A tryptophan sits midway along the strand at the heart of this site on UPF0102 protein D6702_04340, from a Planctomycetota bacterium. A 92-residue minibinder lays a strand of its own alongside it, backbone to backbone.

The target sequence: MRDPRSGRRAEAFVARWLADTGWRLLARNLRTPYGEIDLLAVDPGGELVVVEVKARHPLSWLREEDALRPRQRARLGRALEWAAARRRWQGAMRVDLAAVELEGGRPRALAWFEDVETPAE

The starting binder: GRLWALIMLLDDSEENKEILYLAIKIMQNVSKLKRTKDEKEKEEIKKELRKYVKELKDFIKKNEDPNMSKEKALMYKNIKKFLERVEKRYLQ

Folding the sequences together gives this model.
Amino acid sequence: MRDPRSGRRAEAFVARWLADTGWRLLARNLRTPYGEIDLLAVDPGGELVVVEVKARHPLSWLREEDALRPRQRARLGRALEWAAARRRWQGAMRVDLAAVELEGGRPRALAWFEDVETPAE
Amino acid sequence: GRLWALIMLLDDSEENKEILYLAIKIMQNVSKLKRTKDEKEKEEIKKELRKYVKELKDFIKKNEDPNMSKEKALMYKNIKKFLERVEKRYLQ
């Protein structure tokens, strides 16, 4: 599961999904001092959201403990805070995870995890 | 924590397209409701949310089949949980 094409395809699908479902995409692959943000967007209700995108193997069982490790959650939270400050964002913000199951390079399933916990440092 | 997770199959079947449409409408209305301050607007959004929740619940009940694939059964189970959480959190 280390095919970079799968990651790019999953991300492109999620970006299109956001556009089609009323989100406003602000940035893709945004570099921050804390790593890269896959997608930064505003949801239909006006909340700033980092969307982490992961490609999964077909038939994979999704487990919460396998979705995001605590260190990765903390990193994404810091990246979100950095991006929000740069945009002078004063509203609500969160981190979501989008897991895309690809089959033959095509999206076959989408699992959306809203508001993954961001541990304090 | 995570408030909810939602699993959606993305094939071109009319069944999954309808589920996806209704799930998206529910998600959009939840997003708006979370940020809406005006009580009249909240009630209008809740009314629409109740409509889509009912439609999706009815659709699942109509289309449940003991012989459906494990993947579809998992999606239906997940959607039922998602709808229960939406109702408890936003429509009580």
């Amino acid at each position: 599961m280390r095919d970079p094409r799968s990651g790019r395809r999953a991300e492109a699908f999620v970006a299109r999904w956001l556009a089609d479902t009323g989100w406003r995409l602000l940035a893709r692959n945004l570099r921050t001092p804390y790593g890269e943000i896959d997608l930064l967007a505003v949801d239909p209700g006006g909340e700033l959201v980092v969307v982490e995108v992961k490609a999964r193997h077909p038939l994979s069982w999704l487990r919460e403990e396998d979705a995001l490790r605590p260190r990765q959650r903390a990193r994404l939270g810091r990246a979100l805070e950095w991006a929000a400050a740069r945009r002078r964002w004063q509203g609500a913000m969160r981190v979501d995870l989008a897991a895309v199951e690809l089959e033959g390079g095509r999206p076959r399933a989408l699992a959306w995890f809203e508001d993954v916990e961001t541990p304090a440092e | 924590g995570r408030l909810w997770a939602l699993i959606m199959l993305l094939d071109d079947s009319e069944e999954n397209k309808e589920i996806l449409y209704l799930a998206i409408k529910i998600m959009q209305n939840v997003s708006k409701l979370k940020r809406t301050k005006d009580e009249k607007e909240k009630e209008e959004i809740k009314k629409e949310l109740r409509k889509y929740v009912k439609e999706l619940k009815d659709f699942i009940k109509k289309n449940e089949d003991p012989n459906m694939s494990k993947e579809k059964a998992l999606m239906y189970k997940n959607i039922k949980k998602f709808l229960e959480r939406v109702e408890k959190r936003y429509l009580q």

All structures and outcomes here are computed, not measured, so real binding may differ.

That tryptophan, the target's W112, pairs with the binder's L6, while binder M8 and L10 pair with target L110 and R108. An N-terminal loop leads into the binder's strand, and its first and third helices also touch the target. Each step makes several changes to the best design so far.

## Step 1: Along the helices

What happens with E to Q at position 18, S to H at position 31 and E to D at position 71? The modelled interface improves, and all three changes carry forward.

In the first helix, S31 touched the target's P44. Histidine also reaches W23 and D43 and hydrogen-bonds to E114. In the third helix, the shorter D71 keeps the salt bridge to target R108 without crowding the negatively charged E101. Either could explain the gain, whereas position 18 has no lasting contact before or after.

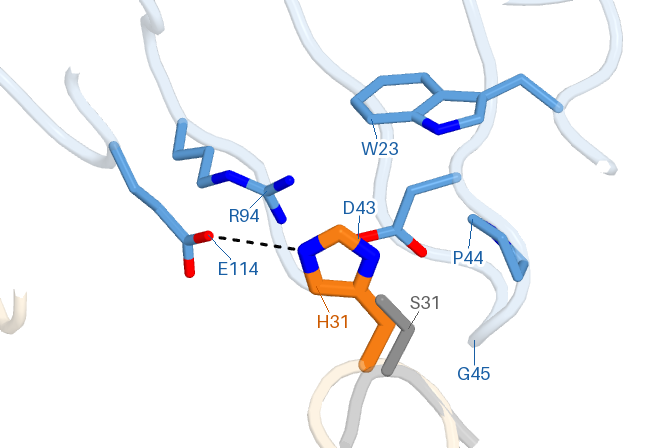
S to H at position 31, with the old side chain gray, the new one orange, and target residues including W23, D43, P44 and E114 blue. These views use one predicted model apiece and draw its polar contacts as dashes; the description keeps to bonds found in a majority of the models.

## Step 2: A ring on the strand

How about G to S at position 1, M to F at position 8 and R to V at position 35? Computed binding goes down.

F8 keeps methionine's contacts with target L110, and position 1 stays peripheral. In the first helix, the shorter V35 holds target G45 but loses A92. The binder's R89 also loses a salt bridge to target E121, and these losses may account for the decline.

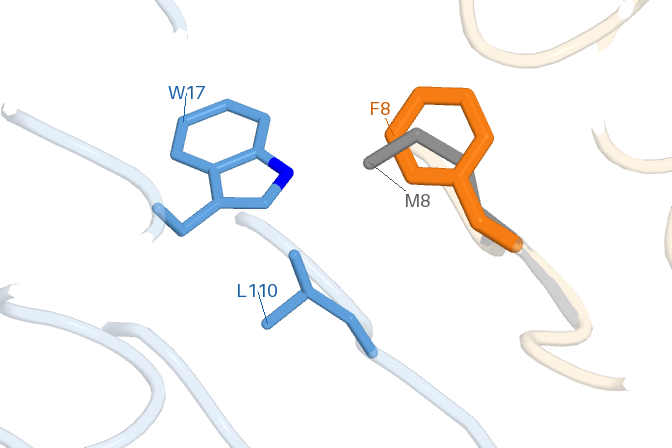
M to F at position 8, with target W17 and L110.

## Step 3: Proline, valine and arginine

What comes of A to P at position 5, I to V at position 24 and K to R at position 34? Predicted affinity increases, making this the best design so far.

P5 still rests against target F113. In the first helix, V24 keeps target T21 but loses W17, and R34 bridges to target E114 but no longer to E47. The binder's R2 picks up E47, while G1 gains backbone hydrogen bonds to target D115 and T118. Proline may steady this loop, though no change is tested alone.

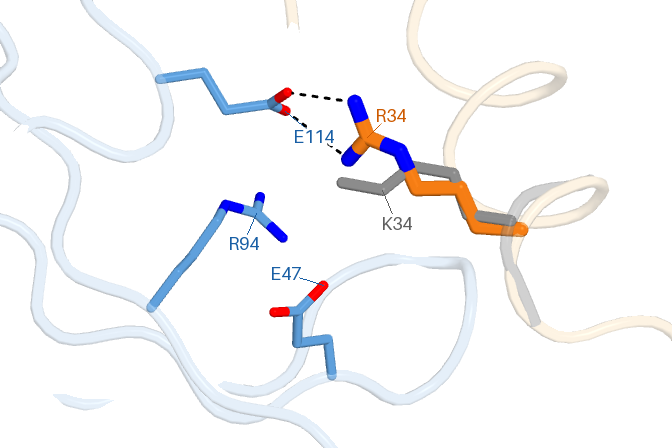
K to R at position 34, with target E47, R94 and E114.

## Step 4: Just past the strand

Do L to F at position 10, R to T at position 35 and I to V at position 60 matter? The design ranks about the same, and the changes are not kept.

F10 retains leucine's contacts with target F13 and P107 through L110 and adds W17, suggesting room for a larger nonpolar group. T35 adds a hydrogen bond to target G45, but binder L3 leaves target E114. Position 60, in the second helix, stays out of the interface.

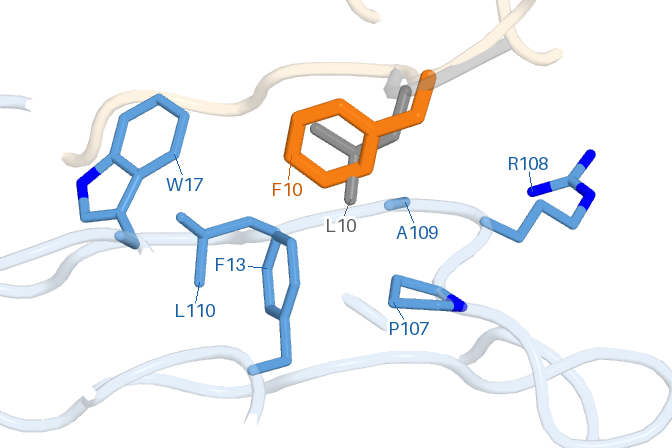
L to F at position 10, with target F13, W17 and P107 through L110.

## Step 5: Smaller side chains

What follows from M to V at position 8, L to P at position 10 and H to S at position 31? The design ranks far worse.

No reliable pose emerges, so only the old contacts offer clues. Proline lacks a backbone NH and could disrupt the pairing with target R108, while serine probably gives up histidine's reach to target W23, D43 and E114.

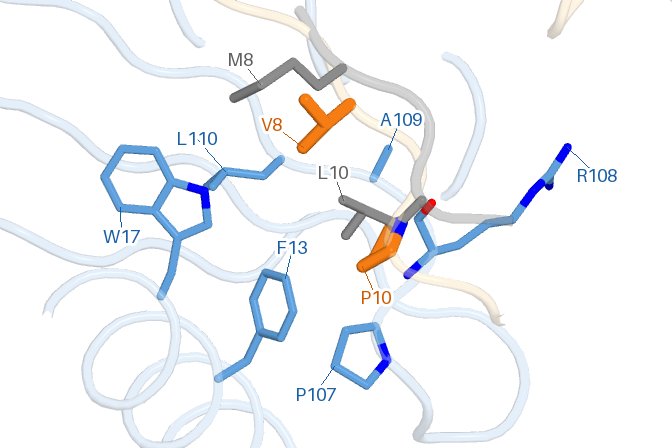
L to P at position 10 and M to V at position 8, with target F13, W17 and P107 through L110.

## Step 6: The tip and the first helix

And G to K at position 1, H to L at position 31 and R to V at position 35? The modelled interaction gets much weaker.

L31 still touches target D43 and P44, but loses W23 and cannot hydrogen-bond to E114. K1 lacks glycine's backbone bonds to target D115 and T118, and neighbouring R2 lets go of target E47. V35 keeps the contact with target G45, so the other changes seem likelier causes.

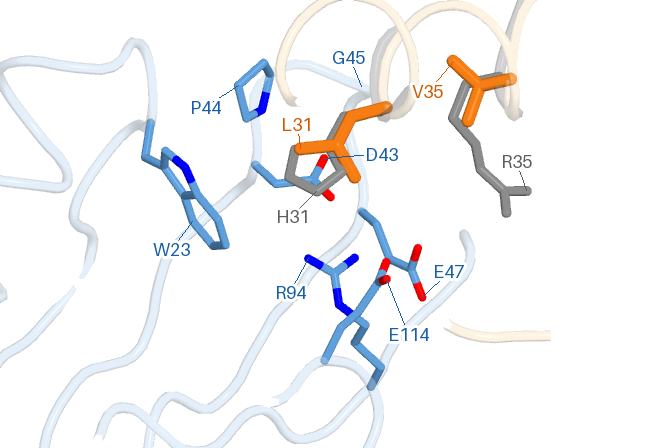
H to L at position 31 and R to V at position 35, with target residues including W23, P44, G45 and E114.

## Step 7: Aromatics and an amide

Where do R to Y at position 2, M to W at position 27 and H to N at position 31 lead? Predicted affinity decreases sharply.

Y2 trades salt bridges with target E47 and D115 for contacts around F113 and E114. In the first helix, W27 touches target W17 as well as W112, while N31 hydrogen-bonds to target D43 and E114 without histidine's packing. The new contacts apparently cannot replace the lost charge and fit.

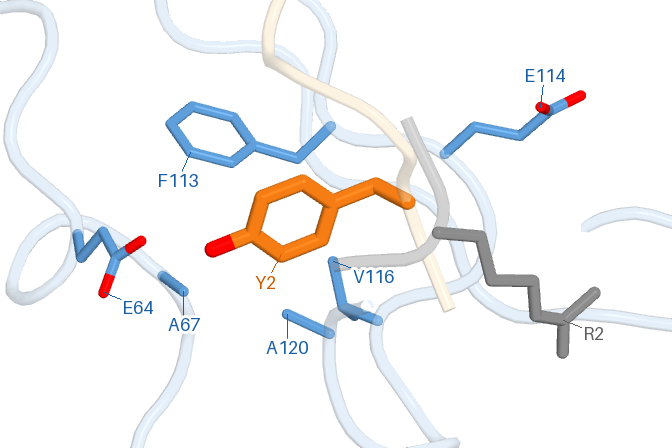
R to Y at position 2, with the old binder laid onto the new pose near target A67, F113, E114 and V116.

## Step 8: Aliphatic swaps

What do I to V at position 7, L to A at position 9 and Q to L at position 28 do? Computed binding goes down steeply.

The binder cannot be placed with confidence. On its strand, I7 lay against target W61 and L9 only grazed the target, so trimming them may remove support. In the first helix, leucine cannot reproduce Q28's hydrogen bond to the backbone of target T21.

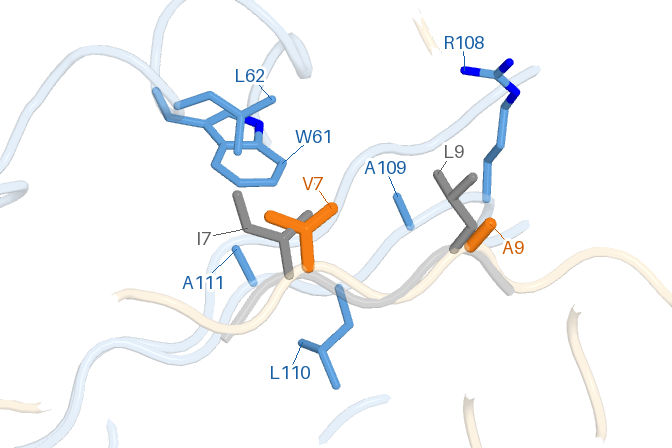
I to V at position 7 and L to A at position 9, with target W61, L62 and R108 through A111.

## Step 9: A charge reversal

How does the binder take R to E at position 2, L to N at position 3 and L to V at position 10? The modelled interface deteriorates.

E2 finds no steady partner, plausibly repelled by the target's E47 and D115, which paired with arginine. Position 3 moves from target E114 to E64, and the shorter V10 no longer reaches target L110.

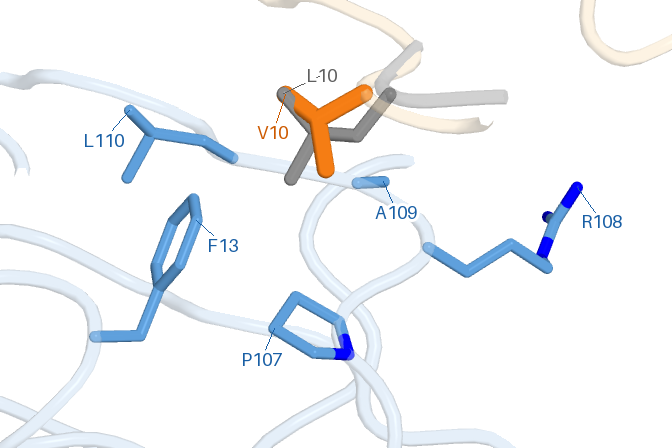
L to V at position 10, with target F13 and P107 through L110.

## Step 10: An acid on the strand

What about I to D at position 7, Q to L at position 28 and R to K at position 34? This version ranks far worse.

There is no trustworthy pose to inspect. Aspartate would put a charge where isoleucine met the ring of target W61, and L28 again cannot bond to target T21. Lysine at position 34 was compatible with the starting interface, making it a less likely cause.

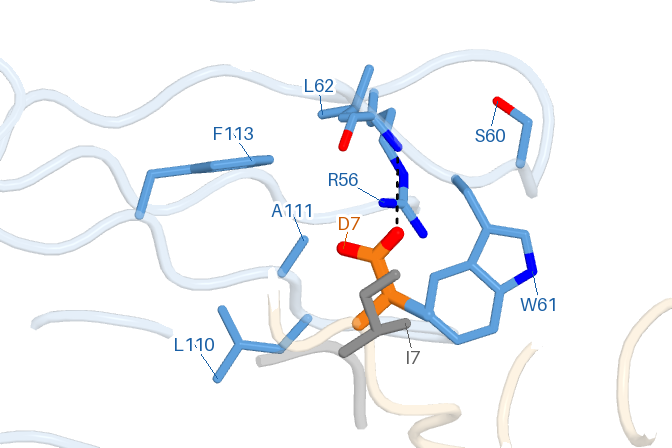
I to D at position 7, with target residues including W61, L62 and F113.

## Step 11: Loop, strand and third helix

What results from R to N at position 2, L to F at position 6 and L to Q at position 74? Predicted affinity decreases by a wide margin.

F6 preserves the pairing with target W112. Neutral N2, however, loses arginine's salt bridges, and G1 detaches from target D115 and T118. In the third helix, L74 leaned on target L62, whereas polar Q74 only brushes W61. Both regions may contribute.

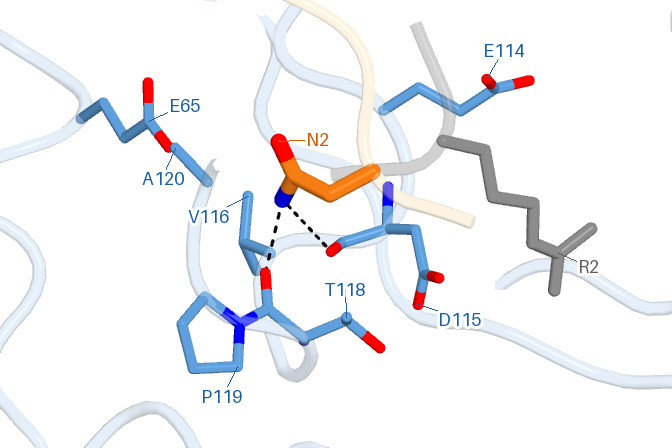
R to N at position 2, with target residues including E114, D115 and T118.

## Step 12: The pairing positions

How do L to Q at position 6, M to W at position 8 and L to Y at position 10 fare? The modelled interface deteriorates badly.

The binder shifts, losing its backbone pairing with target W112 and L110. Q6 now meets target F113, and W8 meets target L59 and A109. Of leucine's partners, Y10 keeps only R108. Together, the large rings may not fit the original alignment.

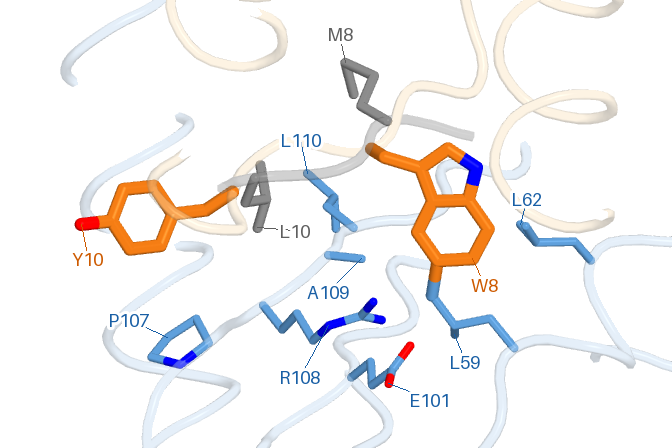
L to Y at position 10 and M to W at position 8, with target residues including L59, R108 and A109.

## Step 13: Charged positions

What is the effect of R to H at position 2, D to F at position 11 and R to S at position 34? Computed binding goes far down.

The prediction settles on no convincing arrangement. Loop residue D11 hardly met the target, but the arginines paired with its E47, D115 and E114. Losing positive charge beside that acidic patch is a plausible cause.

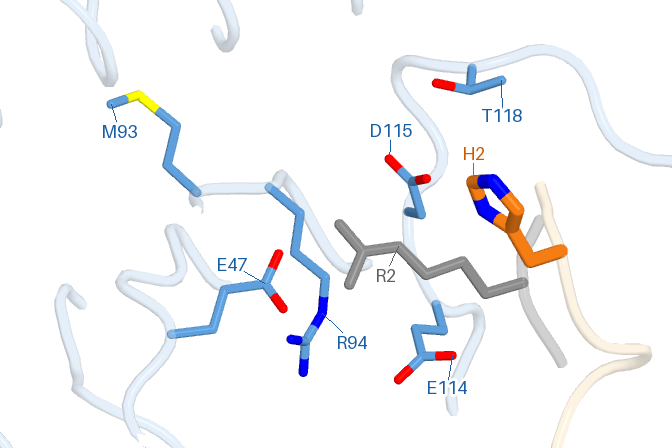
R to H at position 2, with target residues including E47, R94 and D115.

## Step 14: Related side chains

Does much change with I to M at position 7, L to V at position 10 and D to N at position 71? Yes, the modelled interaction gets far weaker.

M7 leaves target W61 for L59 and L62, V10 again misses target L110, and neutral N71 gives up the salt bridge to target R108. The binder's G1 loses its backbone bonds too. Modest losses may be adding up.

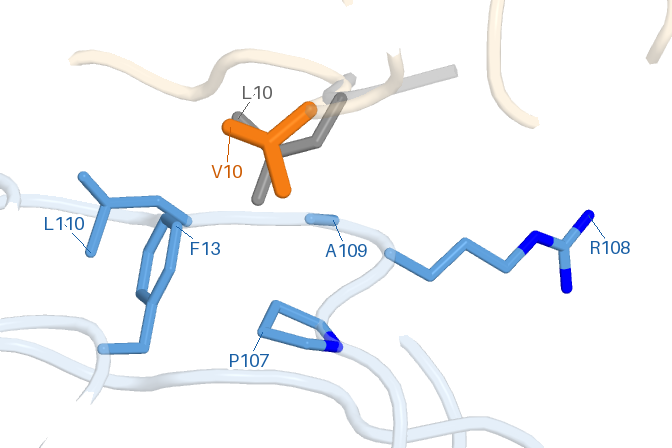
L to V at position 10, beside target F13 and P107 through L110.

## Step 15: Loop, strand and first helix

What happens after L to F at position 3, L to S at position 6 and R to E at position 35? The result ranks much worse.

Its pose is too uncertain to read. Previously, L3 touched target E114, L6 paired with W112, and R35 lay against G45. Serine may support the strand poorly, and glutamate may be repelled by the target's nearby E47.

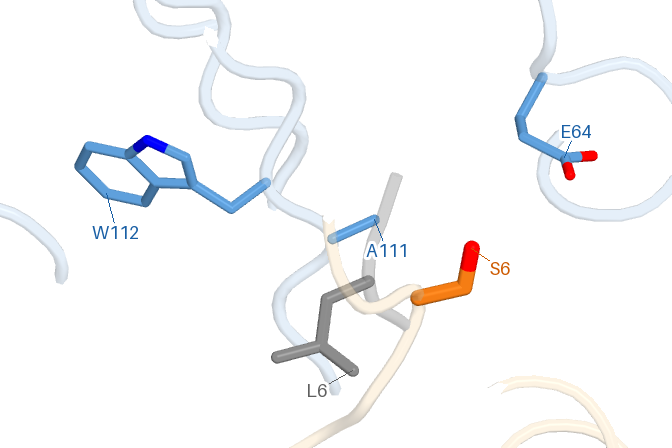
L to S at position 6, with target E64, A111 and W112.

## Step 16: Valine, histidine and asparagine

How about L to V at position 6, R to H at position 35 and L to N at position 74? Predicted affinity decreases greatly.

V6 stays paired with target W112. H35 moves from target G45 to E47, while binder R2 switches from E47 to E64 and G1 loses its backbone bonds. Competition for E47 may be involved, as may N74's loss of packing against target L62.

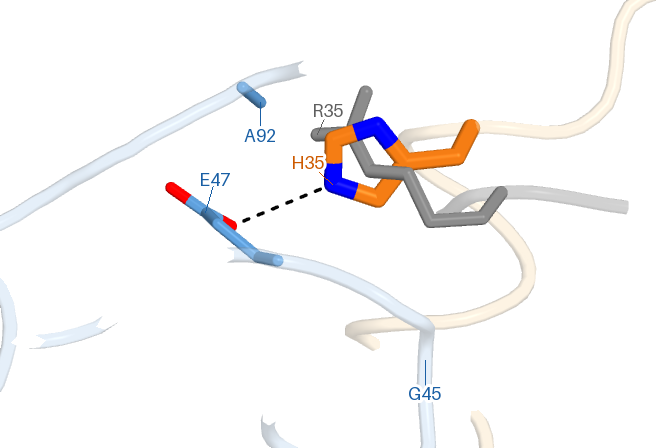
R to H at position 35, with target G45, E47 and A92.

## What this target wants

The best design overall comes from step 3 and ranks better than the start. It carries P5, Q18, V24, H31, R34 and D71, and its interface is confidently predicted.

Its sequence: GRLWPLIMLLDDSEENKQILYLAVKIMQNVHKLRRTKDEKEKEEIKKELRKYVKELKDFIKKNEDPNMSKDKALMYKNIKKFLERVEKRYLQ

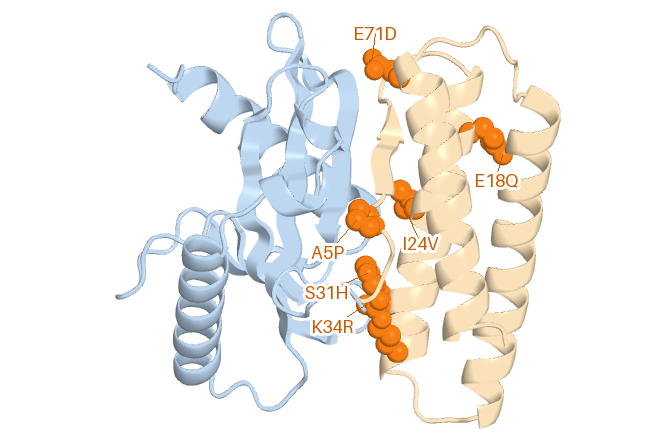
The final complex, with the target pale blue, the binder pale orange and side chains that differ from the start as orange spheres.

Because changes always came in groups, preferences at single positions are inferences. The predictions favor a binder strand paired with target W112, L110 and R108 through positions 6, 8 and 10. They favor nonpolar side chains here: leucine at 6, isoleucine at 7 against target W61, methionine at 8, and leucine or phenylalanine at 10 beside target F13.

Around that strand, they favor glycine at 1 and arginine at 2 by the target's acidic patch, and histidine at 31, which combines packing with a hydrogen bond to target E114. Glutamine at 28 suits the backbone of target T21, a positive charge at 34 suits E114, an acid at 71 suits R108, and leucine at 74 suits L62.

The predictions disfavor combinations that put proline or valine at 10, add polar residues or several large rings along the strand, make 74 polar, or replace the binder's R2 or H31.